# Antibody substitutions against a Nocardioides DUF4259 domain-containing protein

Target: MSVWGTGAFENDEAAAWCDELDDHADPGDFAVRTLRTGDTPGRVVAAASWLAAGVPGVAEPVDGPSTPPITPDAETADAAVEALGAVLTDEPWFGQWADPAERAAARAYVRSVIETWETTIG

Starting antibody Fv, with heavy (HC) and light (LC) chains each numbered sequentially: VH: QVQLVQSGAEVKKPGASVKVSCKASGYTRTTYFMHWVRQAPGQGLEYMGWILSKSGFTNYAQKFQGRVTMTRDTSISTVYMEVRRLRSDDTAVYYCATSPLAIDVWGQGTLVTVSS VL: DIVMTQSPSSLSASVGDRVTITCRASQNIGNGLHWYQHEPGKAPKLLIYAASNLGGGVTSRFSGSGSGTDFTLTISTLQPEDFATYYCLQYVYAPYTFGGGTKVDIK

Structure prediction before any mutation:
Amino acid sequence: MSVWGTGAFENDEAAAWCDELDDHADPGDFAVRTLRTGDTPGRVVAAASWLAAGVPGVAEPVDGPSTPPITPDAETADAAVEALGAVLTDEPWFGQWADPAERAAARAYVRSVIETWETTIG
Amino acid sequence: QVQLVQSGAEVKKPGASVKVSCKASGYTRTTYFMHWVRQAPGQGLEYMGWILSKSGFTNYAQKFQGRVTMTRDTSISTVYMEVRRLRSDDTAVYYCATSPLAIDVWGQGTLVTVSS
Amino acid sequence: DIVMTQSPSSLSASVGDRVTITCRASQNIGNGLHWYQHEPGKAPKLLIYAASNLGGGVTSRFSGSGSGTDFTLTISTLQPEDFATYYCLQYVYAPYTFGGGTKVDIK
């Protein structure tokens, strides 16, 4: 599994997820199911970030899926916060960034997505 | 707006346990991080850990692992923090805190005094 | 655990002075640092979030700067109500950790 940046879509798991989303007949449902199934950290962060960009006023992340984000519902916020909370405890995931600065940035990014969900719909 | 109200002050003996409650109001959601922070007399702020209010996932600072348990009751929007096997150096004001912006909403604090 | 080294531990200054307080993290934490003001008998108050962003309702006399390991809180013109203890908090590595605090006394 490769990482090449600290953003939502700068890893192999997220890149694969974006391709699946772009091919899916119901991308909103696919993204929400990613959050609810306790999927791998890269896929969870990708899904939570893409869905957050559907909230008015939230900037779309760079290099995400080509599918435009949709307006999420209130239950999506709960799913995102729960799934991202689990990601924060996944030390093997963050261990993939060898550089301590990048590791810190990756954690901070996940924290920023959580804060977006906590403030935008809460 | 989000508000946090904590249970009242407690006086305990060494070896006892204490359970502090923190009730959230003004959230339109059922899930949020609740953080716990304490301050002993004459000391700085000390982070204890967090709980996710819906799932109950927790993360505890190493110092508190094994002595602290955080739980929740989603039906009344309340989280609890319990410290077991109290020592005199657990005397502190205990705060709960949450978002919506960057851990900016704090409870009023609960003084726990541990004395023989 | 990440150690947050805050300095100075205390200072005295006059109303109108420019005050700077620093925090140094034992590891790179990006911009993952908040600043808090704490008065005895009250809950802590968020001043600056994510190193440089002003908290809600916080006067623009407060500002934050820095990234990586070195961070600064600045009070541009000290006022009588700024008599308090100031803490940094890193929120990147669990467990989150506070600095030791800086007590600001007004001369």

All structures and effects described here are computed predictions and may not reflect real binding.

## The CDR3 loops and CDR-H1

LC Tyr91 rests against target Arg111. Is LC Tyr91Gly expected to bind less well than the baseline, our starting design? Yes, weaker binding is predicted, and the substitution is dropped. The model cannot place this variant reliably, probably because glycine offers the long arginine side chain nothing to lean on.

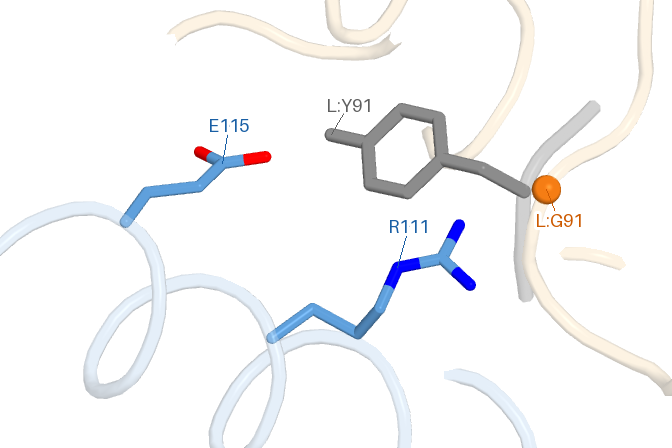
LC Tyr91Gly near target Arg111 and Glu115, with the old side chain gray, the new one orange and target residues blue. Dashes in these pictures mark polar contacts in a single prediction; the description keeps to bonds found in a majority of the models.

HC Thr31 touches target Asp78 and Val81 and hydrogen-bonds to Glu82. Does HC Thr31His improve predicted recognition? No, it worsens sharply, and the baseline stands. No dependable pose emerges; the ring may be too bulky to sit so close to the helix.

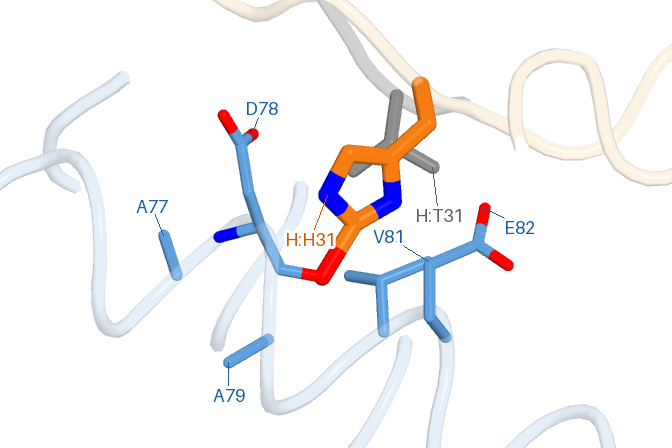
HC Thr31His beside target Asp78, Val81 and Glu82.

The next step revisits that threonine along with HC Ser53, which has no consistent target contact. Does HC Thr31Ser/Ser53Thr raise predicted binding? It does, and the pair joins the baseline. HC Ser31 keeps the hydrogen bond to target Glu82 and bonds to Asp78 through its backbone, while HC Thr53 just grazes Glu82. A small hydroxyl side chain plausibly suits this acidic patch, though neither substitution is tested alone.

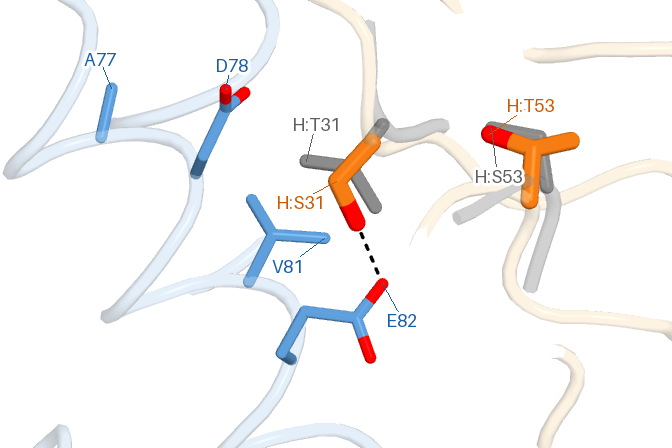
HC Thr31Ser/Ser53Thr with target Asp78, Val81 and Glu82.

HC Phe33 lies against target Val81, Leu88 and Ile114, and LC Val92 against target Ala104 and Arg107. Is HC Phe33Tyr/LC Val92Thr favourable or unfavourable? Strongly unfavourable, by prediction, so both are discarded. The binding pose becomes uncertain. Each substitution brings a hydroxyl to a largely nonpolar contact, where it may shed water without finding a partner; either could be responsible.

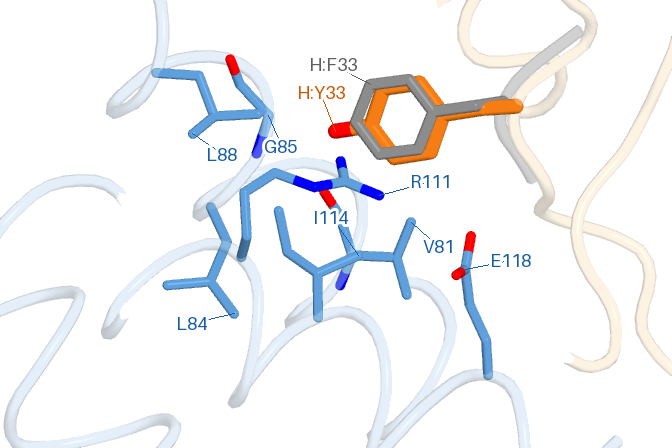
HC Phe33Tyr, laid onto the earlier design's pose, among target Val81, Leu88 and Ile114.

HC Asp104, in CDR-H3, makes no lasting contact with the target. Does HC Asp104Ala tend to improve or spoil binding? It is predicted to improve it and is carried forward. The alanine also stays clear of the target, while HC Asn59 gains contact with target Thr89 and HC Arg29 stops resting against target Ile121. These shifts do not explain the gain, though removing a negative charge might help against an acidic target.

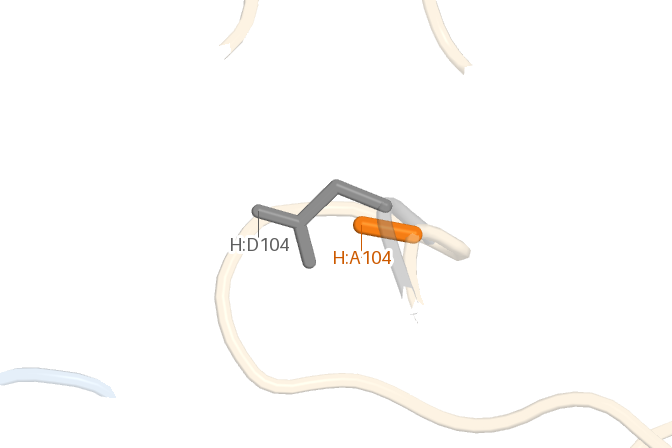
HC Asp104Ala, with no target residue near enough to draw.

## CDR-H2 and the helix around target Glu82

HC Thr53 brushes target Glu82, and HC Phe57 covers target Ala86 and Thr89. Is HC Thr53Lys/Phe57His predicted to bind less well than the baseline? Yes, weaker binding is predicted, and neither substitution is kept. The lysine finds no steady partner, and the more polar histidine only skims its two neighbours. HC Thr28 and Arg29 also lose hydrogen bonds to the target's C-terminal backbone, although HC Tyr27 and Thr30 gain contacts nearby. Reduced nonpolar coverage is one possible cause.

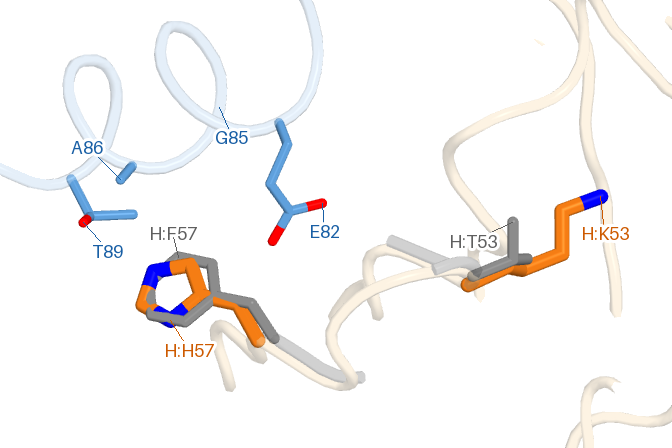
HC Thr53Lys/Phe57His facing target Glu82, Ala86 and Thr89.

HC Leu52 nestles against target Glu82 and Gly85, and LC Tyr91 still meets target Arg111. Does HC Leu52Ser/LC Tyr91Gly improve recognition? No, predicted recognition falls steeply, leaving the baseline unchanged. The model settles on no trustworthy arrangement. The glycine alone costs less on the starting design, which suggests that serine adds harm by leaving the surface over target Gly85 uncovered.

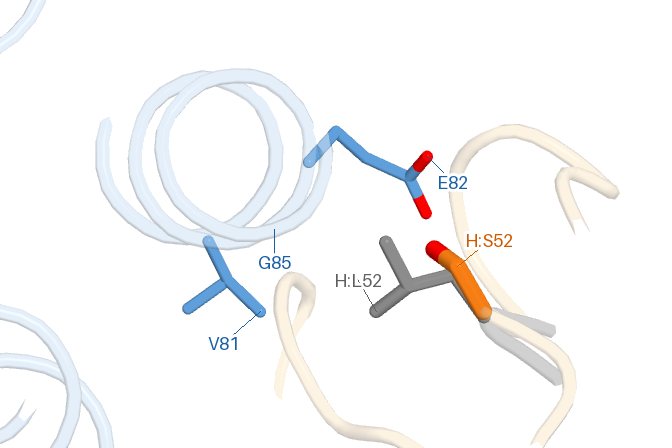
HC Leu52Ser, laid onto the earlier design's pose, by target Val81, Glu82 and Gly85.

HC Ser55 hydrogen-bonds to target Glu82 through both backbone and side chain. Does HC Ser55Lys raise predicted binding? It doesn't; it lowers it, so serine stays. Lysine keeps the backbone bond and lies along the glutamate, but the side-chain bond disappears, as does the contact of HC Asn59 with target Thr89. An opposite charge apparently cannot replace a well-placed hydroxyl.

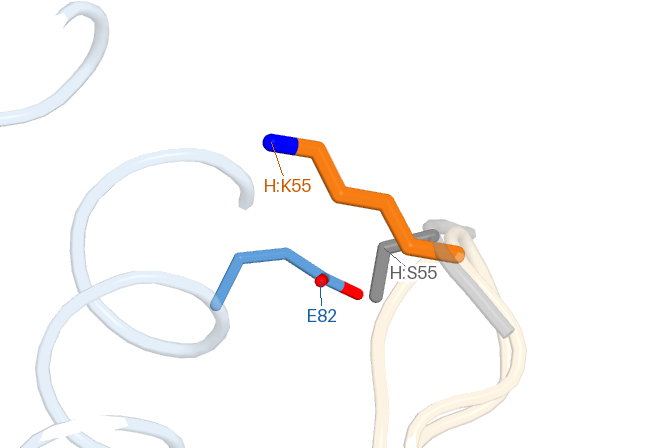
HC Ser55Lys next to target Glu82.

Return to HC Phe57, over target Ala86 and Thr89. Is HC Phe57Leu favourable or unfavourable? Favourable, the model predicts, and it enters the baseline. Leucine holds on to target Ala86, although both it and HC Asn59 now miss Thr89. Lost contacts do not explain a gain, but a smaller, still nonpolar side chain may fit more comfortably.

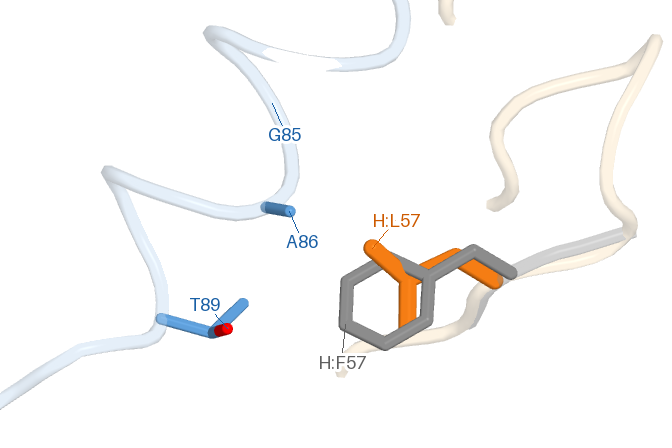
HC Phe57Leu near target Gly85, Ala86 and Thr89.

HC Leu52 still sits against target Glu82 and Gly85. Will HC Leu52Phe tend to improve or spoil binding? It is expected to spoil it badly, and leucine remains. No convincing pose is found. Glycine lets a partner approach the helix closely, and a rigid ring probably overfills that space.

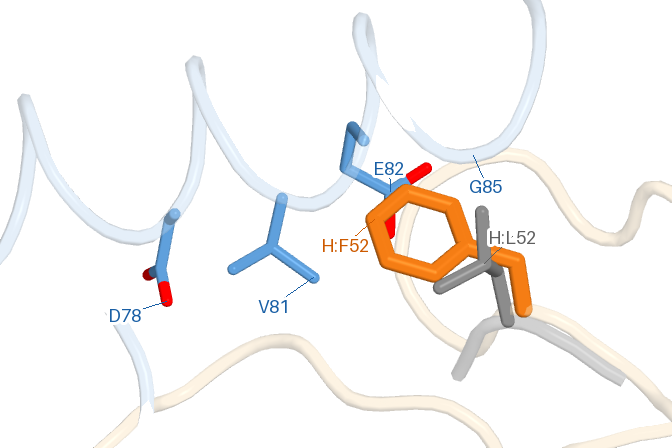
HC Leu52Phe, laid onto the earlier design's pose, against target Val81, Glu82 and Gly85.

The following step pairs that same leucine with LC Tyr93, which leans on target Arg107. Is HC Leu52Ile/LC Tyr93Phe expected to bind less well than the baseline? Yes, a decline is predicted, and the pair is set aside. The phenylalanine reaches target Ala104 as well as Arg107, and HC Phe33 and Ser99 gain contacts with target Glu118. However, the isoleucine retains only target Gly85, HC Lys54 no longer rests on target Glu82, and HC Thr30 loses a backbone bond to target Asp78. Isoleucine's earlier branching may loosen the fit, but the two effects cannot be separated.

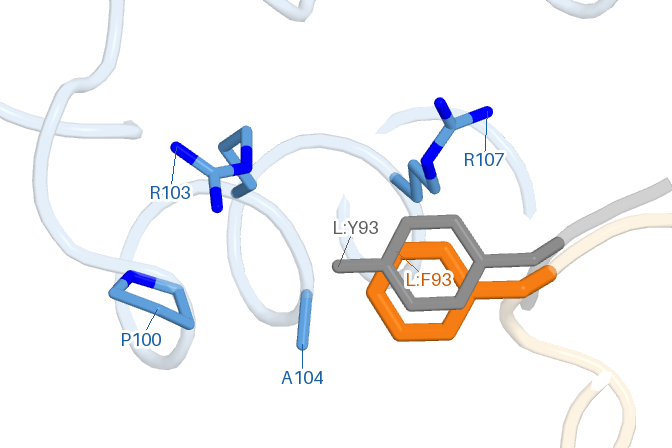
LC Tyr93Phe beside target Ala104 and Arg107.

HC Ser55 still makes its hydrogen bonds to target Glu82. Does HC Ser55Pro improve recognition? No, computed recognition is far poorer, so it goes no further. Proline touches the glutamate but has neither a hydroxyl nor a backbone NH to donate. HC Ser31 also loses its bonds to target Asp78 and Glu82, suggesting that the two loops hold this patch cooperatively.

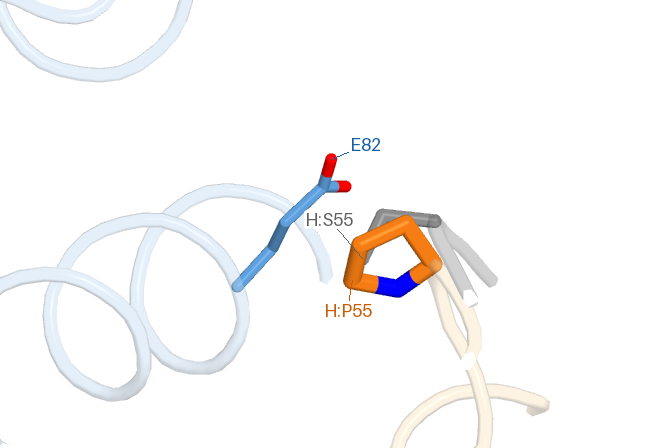
HC Ser55Pro alongside target Glu82.

## The flanks of the interface

HC Tyr27 lightly touches target Gly122, and HC Leu57 contacts target Ala86. Does HC Tyr27Gly/Leu57Ile raise binding? It doesn't; predicted binding drops, and the baseline holds. Isoleucine preserves the contact, but glycine makes none, and HC Thr30 loses its backbone bond to target Asp78. A more flexible CDR-H1 could be the cause, though isoleucine's shape may also contribute.

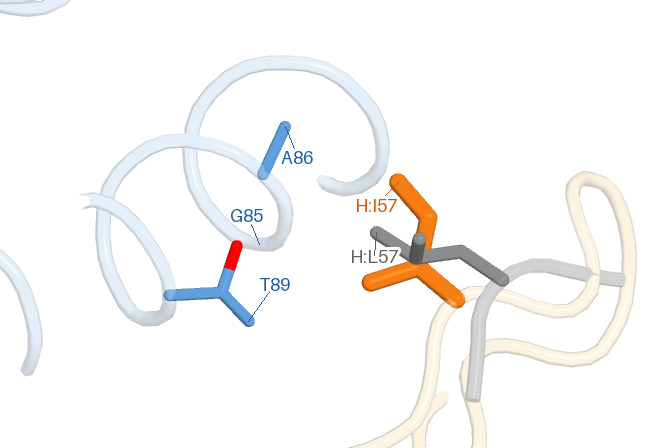
HC Leu57Ile near target Gly85, Ala86 and Thr89.

LC Gly30 scarcely reaches target Ala104, while LC Val92 meets target Ala104 and Arg107. Is LC Gly30Val/Val92Leu favourable or unfavourable? The prediction is favourable, and both are kept. Both new side chains contact target Ala104 and Ala108, with leucine retaining Arg107. LC Tyr91 gains a hydrogen bond to target Glu115, while HC Phe33 releases target Leu88 and LC Asn28 releases target Ala101. Together, the larger nonpolar groups probably cover this alanine-rich surface better.

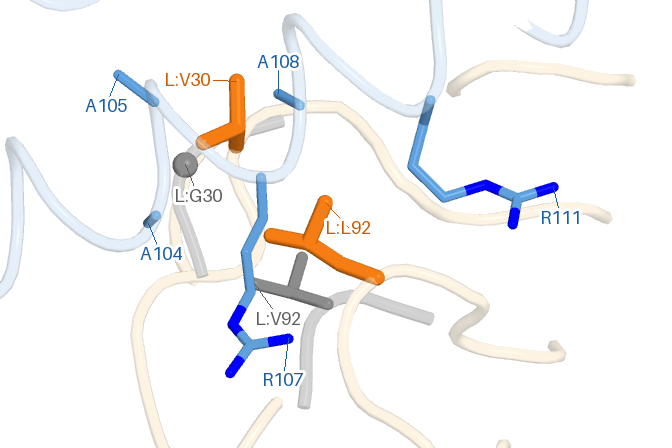
LC Gly30Val/Val92Leu against target Ala104, Arg107 and Ala108.

## The interface as a whole

The best design carries HC Thr31Ser/Ser53Thr/Phe57Leu/Asp104Ala and LC Gly30Val/Val92Leu. It has a confidently modelled interface and is predicted to bind far better than the start.

Final sequence: VH: QVQLVQSGAEVKKPGASVKVSCKASGYTRTSYFMHWVRQAPGQGLEYMGWILTKSGLTNYAQKFQGRVTMTRDTSISTVYMEVRRLRSDDTAVYYCATSPLAIAVWGQGTLVTVSS VL: DIVMTQSPSSLSASVGDRVTITCRASQNIVNGLHWYQHEPGKAPKLLIYAASNLGGGVTSRFSGSGSGTDFTLTISTLQPEDFATYYCLQYLYAPYTFGGGTKVDIK

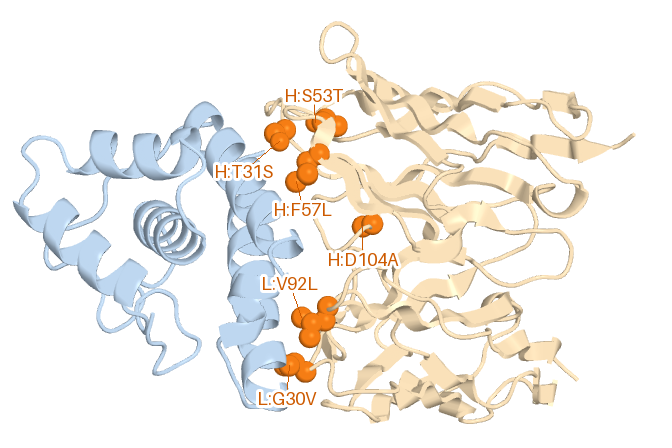
The final complex, with the target pale blue, the antibody pale orange and side chains that differ from the start as orange spheres.

The predictions favour small hydrogen-bond donors, HC Thr30, Ser31 and Ser55, at target Asp78 and Glu82. Nonpolar side chains cover the adjoining surface: HC Phe33 over target Val81, Gly85 and Ile114, HC Leu52 over target Gly85, and HC Leu57 over target Ala86. On the light chain, the predictions favour aliphatic residues at LC positions 30 and 92 against target Ala104 and Ala108, and LC Tyr91 against target Arg111. They also prefer alanine to aspartate at HC position 104.

They argue against rings at HC positions 31 and 52, lysine or proline at HC position 55, and glycine at LC position 91. Less certainly, since the evidence comes from paired substitutions, they also discourage adding polar groups to the nonpolar contacts.